# Fitting a helical minibinder to a chagasin domain

How does a small helical protein cover a surface that is part oily and part charged? On this target, an I42 proteinase inhibitor (chagasin) domain-containing protein from Euryarchaeota, aromatic side chains sit among acidic and basic ones on strands and loops. Covering nonpolar groups is generally favorable, while burying a charge without a partner is costly.

Target sequence: MEITINGFWTTKAGDVDPQQSITTPVSDFRFFYQIRHDSKSRQKVITKIFLDEKEISLVHEWLSNDGKETNFFEIESKYRKPGTHSLKFQIFEPVSAAVDAGPGKMIYETDVFNLIYTE

Starting binder, 65 residues: SNYYDYAIAFMALYFDGEPKEEIEKAAKKFMKELEESGGYKDFKDFMKKLKKFVKEWEKKKEEQQ

A model of the two together, with the target as the first chain:
């Protein structure tokens, strides 16, 4: 299975392309990401999201046959300080078929993306 | 409100390359159907309903091809 996340963007942006670096005010706390994949069957994956190397989100996702899964995440106010921050996504197979199964094998990891908060 | 702009942004990203007129048509239909069904509780619920609509709209569009 080929699987990628090519960037992220704010939920208020009108741009249609994912960005690998975003500059935005500290009041901006919602961002989109999109998993692109070639899975031929429905399957479950787990996405971990890291801000400054700290896991801030774990999302259970269903990959459908349409090759795209778009989702969002939020950053808590305590993490939204002016300056350059790093974002990274990791995608895992679940350890089992159980509904709440934890992350097993990592199948994808992004390069580091940049989030630059301004006052 | 501002959530119409989120529907536009989400659909534009999801339907990469689709003409703006078609995106606006789909977003307006979604917002109308959402309002008629009682709306949404919060942003998470709005996004859940939006994702469902977009997947159904995509299937319908593919059948017309």
């Amino acid at each position: 299975m080929e699987i990628t996340i090519n960037g992220f963007w704010t939920t208020k942006a009108g741009d249609v392309d994912p960005q690998q670096s975003i500059t935005t005010p500290v009041s901006d706390f919602r961002f989109f990401y999109q998993i692109r994949h070639d899975s031929k069957s429905r399957q479950k994956v787990i996405t971990k999201i890291f801000l400054d190397e700290k896991e801030i989100s774990l999302v259970h996702e269903w990959l459908s046959n349409d090759g795209k899964e778009t989702n969002f995440f939020e950053i808590e106010s305590k993490y939204r300080k002016p300056g350059t921050h790093s974002l990274k996504f990791q995608i895992f197979e679940p350890v089992s078929a159980a509904v709440d199964a934890g992350p097993g094998k990592m199948i994808y990891e992004t390069d580091v993306f940049n989030l630059i908060y301004t006052e | 409100s501002n959530y119409y702009d989120y529907a536009i942004a989400f659909m534009a990203l999801y339907f990469d390359g689709e003409p703006k007129e078609e995106i606006e048509k789909a977003a307006k239909k979604f917002m109308k159907e959402l309002e008629e069904s009682g709306g949404y509780k919060d942003f998470k619920d709005f996004m859940k309903k939006l994702k469902k609509f977009v997947k159904e709209w995509e299937k319908k569009k593919e059948e017309q091809q």

All structures and outcomes here are computed, not measured. Each design edits the baseline, the best binder so far.

1. L13D puts an acid in helix 1, where the binder's Leu13 rests against the target's Trp9 and Val16. The edit makes predicted binding weaker. No reliable binding arrangement emerges, plausibly because a carboxylate gives up water for little return beside these nonpolar residues.

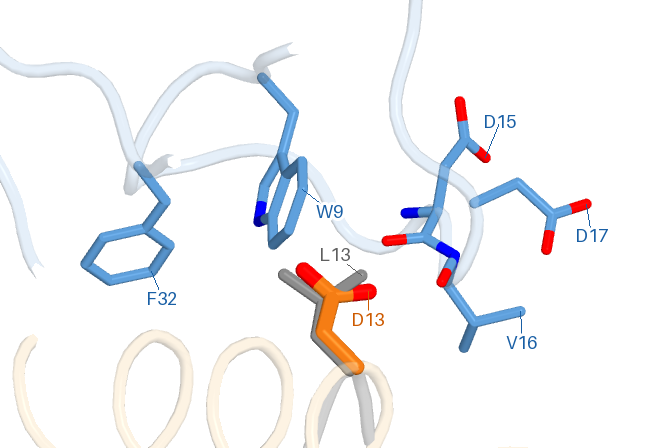
L13D laid onto the baseline pose near Trp9 and Val16, with the old side chain gray, the new one orange and target residues blue. Each close-up shows one of several predicted models, with close polar atoms joined by dashes; the discussion ignores those that don't recur across predictions.

2. Y3H and F43L come together. The binder's Tyr3 grazes the target's Arg30, while Phe43, in helix 3, lies against the target's Arg30 and Phe72. With both edits, the binder is expected to grip worse. Its placement becomes uncertain. Losing the Phe43 ring may matter, but the two effects cannot be separated.

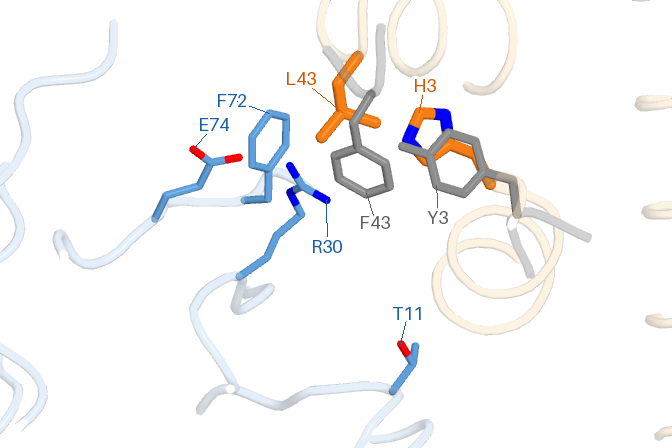
Y3H and F43L with the target's Thr11, Arg30, Phe72 and Glu74.

3. L13I swaps leucine for its isomer beside the target's Trp9 and Val16. This is probably a neutral change, and the baseline stays. Ile13 keeps both partners and also reaches the target's Asp17 and Pro18. Similar nonpolar bulk seems to serve equally well, with no evident reward for the extra reach.

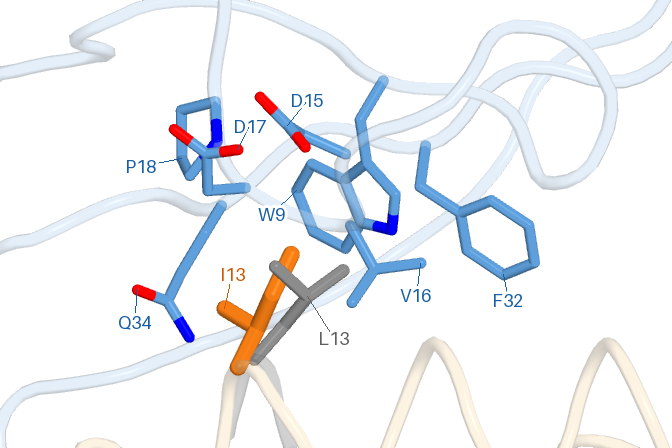
L13I with the target's Trp9, Val16, Asp17 and Pro18.

4. K51E reverses a charge in helix 3, where Lys51 forms a salt bridge with the target's Glu69 and a hydrogen bond to the backbone of its Thr70. Modelled binding gets worse, with no dependable pose. Glutamate would likely repel Glu69 and cannot replace lysine as a hydrogen bond donor.

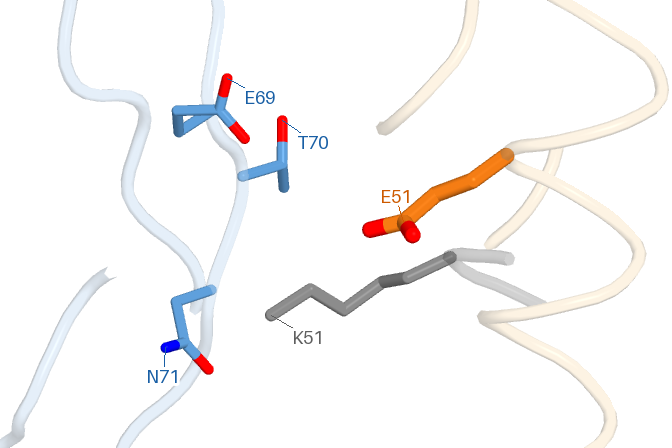
K51E with the target's Glu69, Thr70 and Asn71.

5. L13K brings a positive charge to the leucine that meets the target's Trp9 and Val16. The prediction is a loss of affinity, and the binder has no clear position. Since both signs of charge fare poorly here, the spot probably prefers a nonpolar side chain.

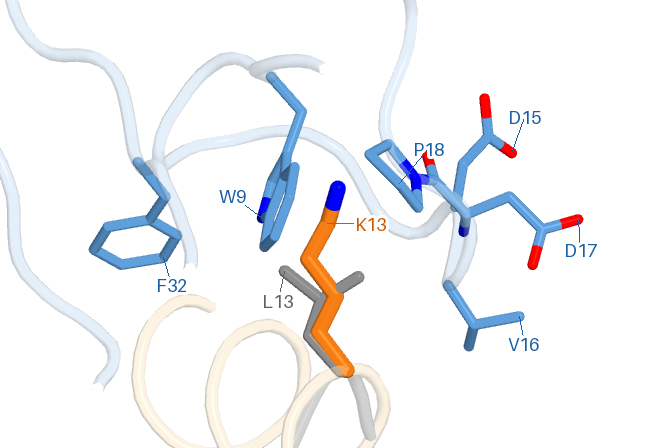
L13K laid onto the baseline pose near the target's Trp9, Val16 and Asp17.

6. Y6W enlarges the helix 1 ring that sits against the target's Thr11 and Lys12. Versus the baseline, this variant is predicted to be the weaker binder. How it docks is unresolved, though tryptophan may simply be too broad for the space.

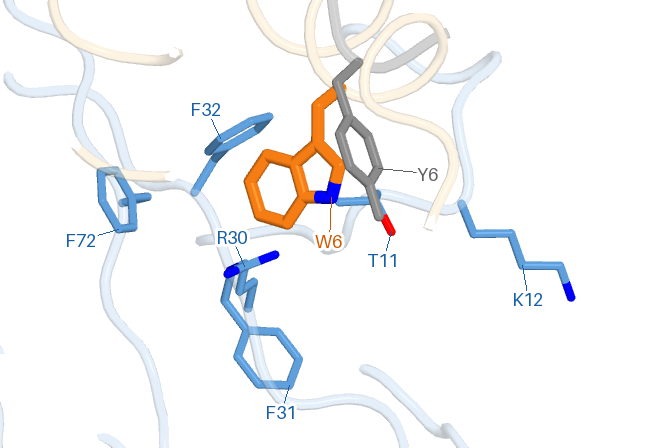
Y6W with the target's Thr11, Lys12, Arg30 and Phe32.

7. L13M replaces the binder's contact with the target's Trp9 and Val16, and A27I changes a helix 2 residue with no lasting target contact. Together they make computed binding weaker, leaving the pose in doubt. Flexible methionine might fit less snugly, or isoleucine might disturb the binder's own fold.

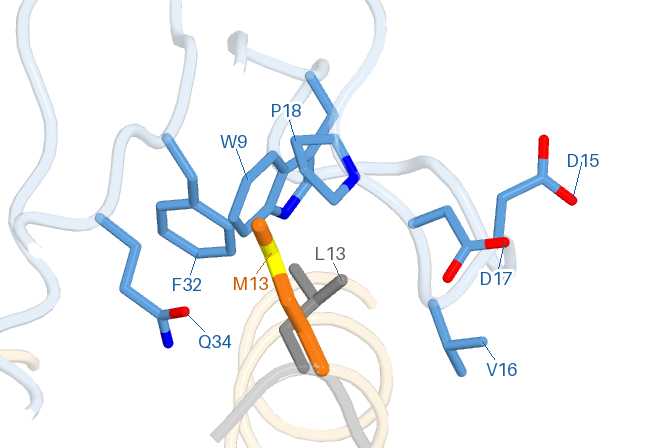
L13M laid onto the baseline pose near the target's Trp9, Val16 and Pro18.

8. F10H and F43L alter two of the binder's rings: Phe10 covers the target's Phe32 and Thr70, and Phe43 meets its Arg30 and Phe72. This binder is expected to grip worse, and it finds no convincing placement. Both edits plausibly thin the nonpolar cover, so neither can be singled out.

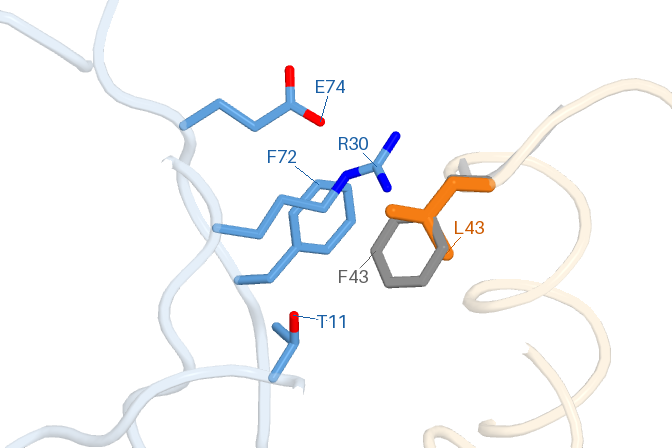
F43L laid onto the baseline pose near the target's Arg30 and Phe72.

9. F43Y adds just a hydroxyl to the ring facing the target's Arg30 and Phe72. The result is probably a worse binder, with no trustworthy pose to inspect. The hydroxyl may be crowded or lack a partner, which suggests that aromatic character alone is insufficient.

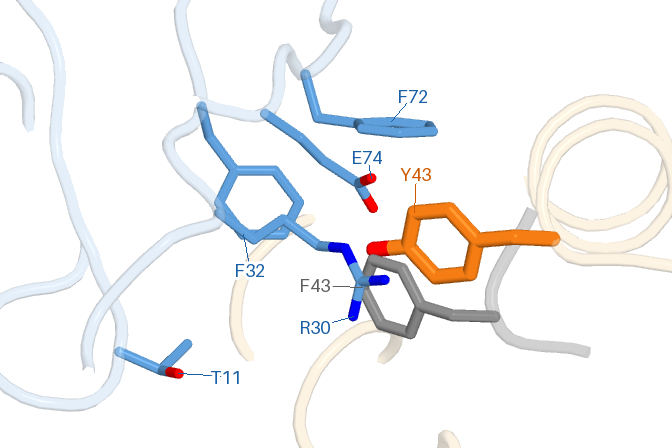
F43Y with the target's Arg30, Phe32, Phe72 and Glu74.

10. M47F places a ring in helix 3, where Met47 lies across the target's Phe32 and Phe72. Predicted binding gets better, and the edit enters the baseline. Phe47 keeps both partners and adds the target's Thr70 and Asn71. The binder's Phe43 also reaches Phe32, although Leu13 loses the target's Val16. A broad, rigid ring likely fills this aromatic patch more fully than methionine does.

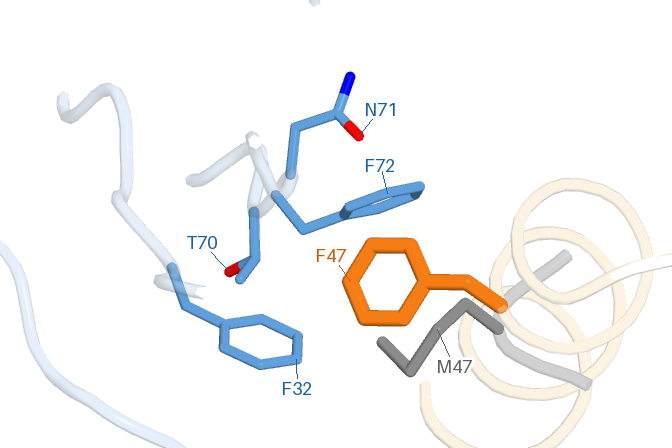
M47F with the target's Phe32, Thr70, Asn71 and Phe72.

11. I8V and Y14E both fall in helix 1. Ile8 has no consistent target contact, and Tyr14 now leans on the target's Lys68. The prediction is a large gain of affinity, and both edits carry forward. Val8 brushes the target's Ala13, and Glu14 hydrogen bonds to its Thr70. The binder's Ala9, Phe10 and Leu13 pick up the target's Thr11, Phe32 and Val16 respectively, while Tyr6 and Phe43 let go of Phe32. An acid may suit this polar spot near a lysine, but the shifted packing could matter too, and the credit belongs to the pair.

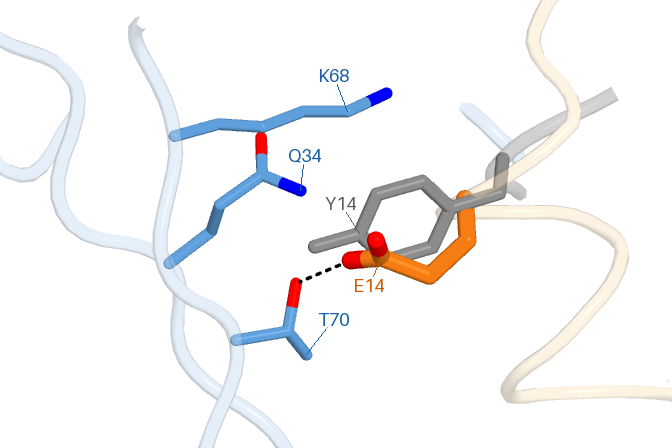
Y14E with the target's Gln34, Lys68 and Thr70.

12. F47E and K51S change the binder's ring over the target's Phe32, Asn71 and Phe72, and its lysine holding the target's Glu69 and Thr70 backbone. Versus the baseline, this variant is predicted to be much the weaker binder. No firm pose remains. The pair likely pushes a charge into the aromatic patch while also removing a salt bridge.

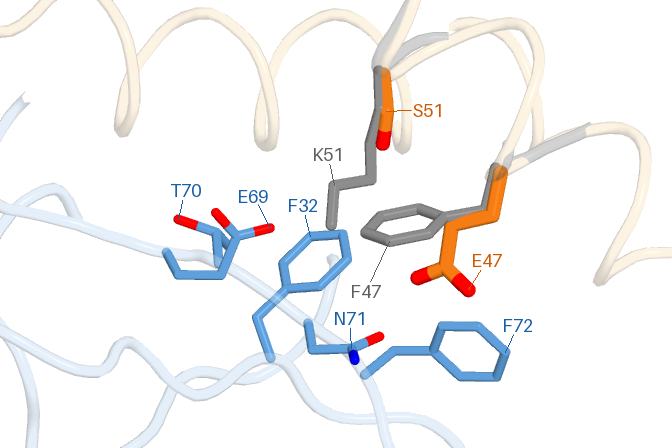
F47E and K51S laid onto the baseline pose near the target's Phe32, Glu69, Thr70 and Phe72.

13. D5N neutralizes a helix 1 residue that skims the target's Thr11, and K48R changes a helix 3 residue with no regular target contact. The edits make modelled binding stronger, and both join the baseline. Asn5 still only skims Thr11, and Arg48 gains no steady partner, so the contacts do not explain the gain.

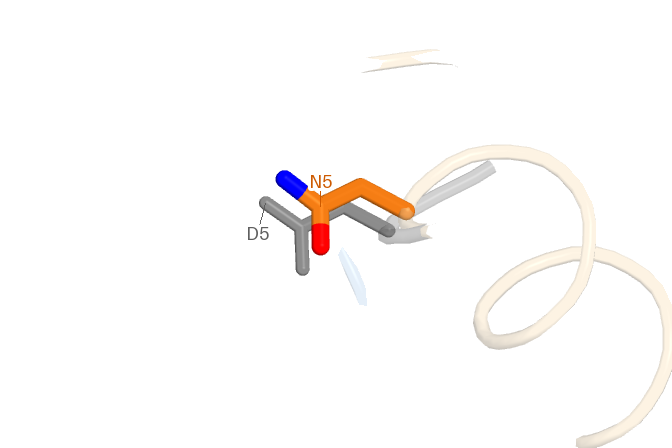
D5N, with no target residue close enough to be drawn.

14. F43A and F47L shrink neighboring helix 3 rings, the first against the target's Arg30 and Phe72, the second against its Phe32, Asn71 and Phe72. This binder is expected to grip far worse, and its position is unsettled. The smaller side chains probably leave the target's phenylalanines poorly covered, though each edit's share is unknown.

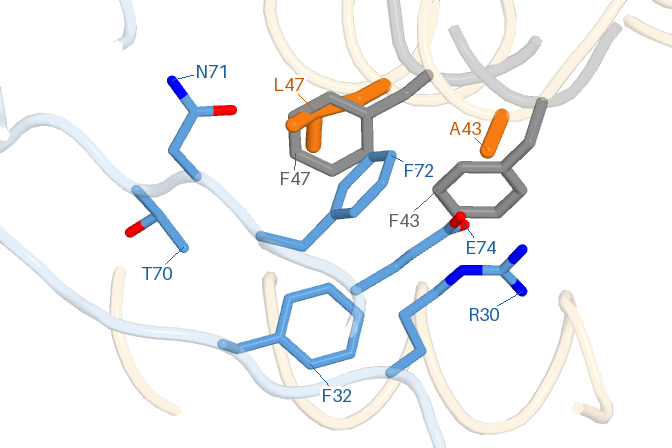
F43A and F47L with the target's Arg30, Phe32 and Phe72.

15. L13A trims the leucine now touching the target's Trp9, Val16 and Phe32, while F43I replaces the ring on its Arg30 and Phe72. This is probably a far worse binder. Ala13 retains only Trp9 of its old partners and adds a backbone hydrogen bond to the target's Gln34, while Ile43 keeps both of its own. The binder's Tyr6 reaches the target's Phe32, and Glu14 settles against the target's Lys68 but close to its like-charged Asp66. Lost nonpolar bulk and that repulsion could both contribute.

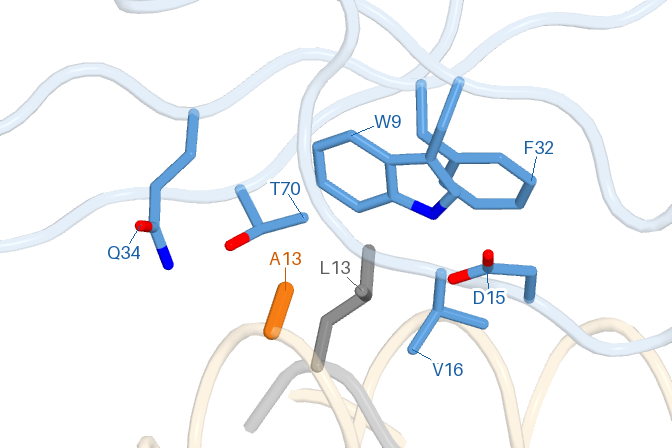
L13A with the target's Trp9, Val16, Phe32 and Gln34.

16. E14R and K51M change two polar contacts. The binder's Glu14 hydrogen bonds to the target's Thr70 and, through a backbone interaction, to its Lys68, while Lys51 holds the target's Glu69 and Thr70 backbone. Computed binding gets far worse, with no credible pose. Arginine may repel Lys68 and methionine cannot form the salt bridge, so either could be responsible.

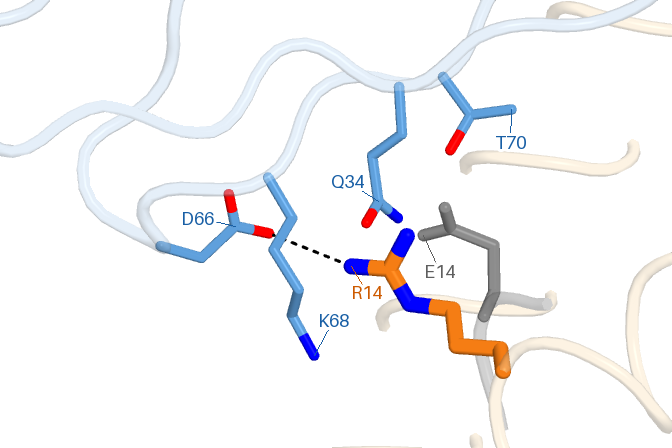
E14R with the target's Gln34, Asp66, Lys68 and Thr70.

17. D16G removes a side chain from a binder loop, at a position with no persistent target contact. No real change in affinity is predicted, and the edit is not kept. Gly16 comes lightly against the target's Val16, which Leu13 loses. The binder's Glu14 gains a hydrogen bond to the target's Gln34 and a salt bridge to its Lys68, and Phe47 reaches the target's Thr70. These shifts apparently add up to little.

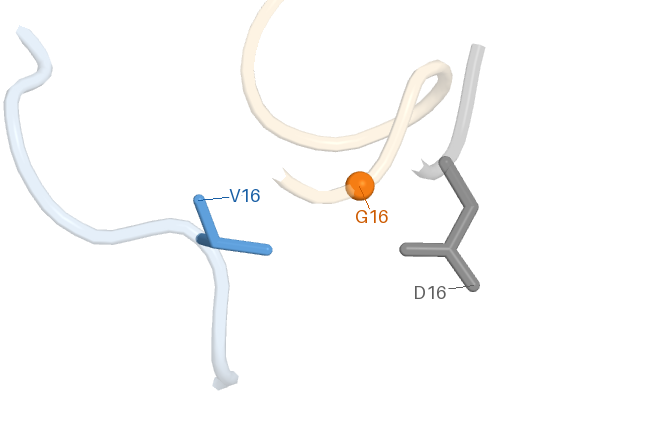
D16G with the target's Val16.

The best binder overall is design 13, carrying D5N, I8V, Y14E, M47F and K48R. It is predicted to bind far better than the start, through a confidently modelled interface.

Final sequence: SNYYNYAVAFMALEFDGEPKEEIEKAAKKFMKELEESGGYKDFKDFFRKLKKFVKEWEKKKEEQQ

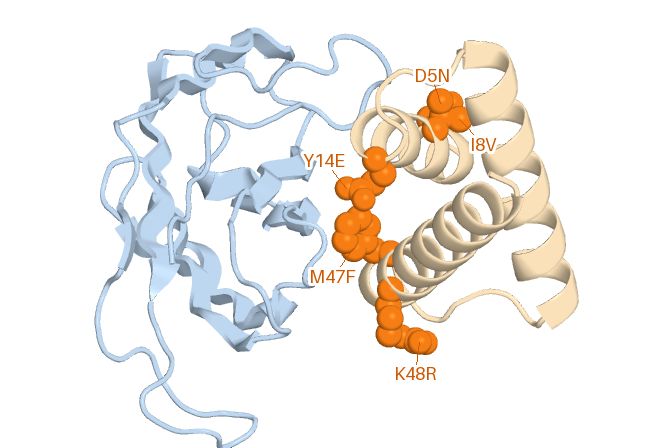
The final complex, with the target pale blue, the binder pale orange and side chains that differ from the start as orange spheres.

What does this target want? The predictions favor a nonpolar center built from binder helices 1 and 3. Phenylalanines at binder positions 10, 43 and 47 cover the target's Phe32 and Phe72, with the clearest evidence at 43 and 47. Binder position 13 suits leucine or isoleucine against the target's Trp9 and Val16, and position 6 suits tyrosine by its Thr11 and Arg30.

Around that center, the predictions favor matched polar groups: lysine at binder position 51 for the target's Glu69, and, less certainly because it arrives with Val8, glutamate at 14 by the target's Lys68 and Thr70. The binder's Lys55 pairs with the target's Asp66, though that position is untested. The predictions argue against either charge at binder position 13, an acid at 51, tryptophan at 6, tyrosine at 43, and shrinking the rings at 43 and 47 together.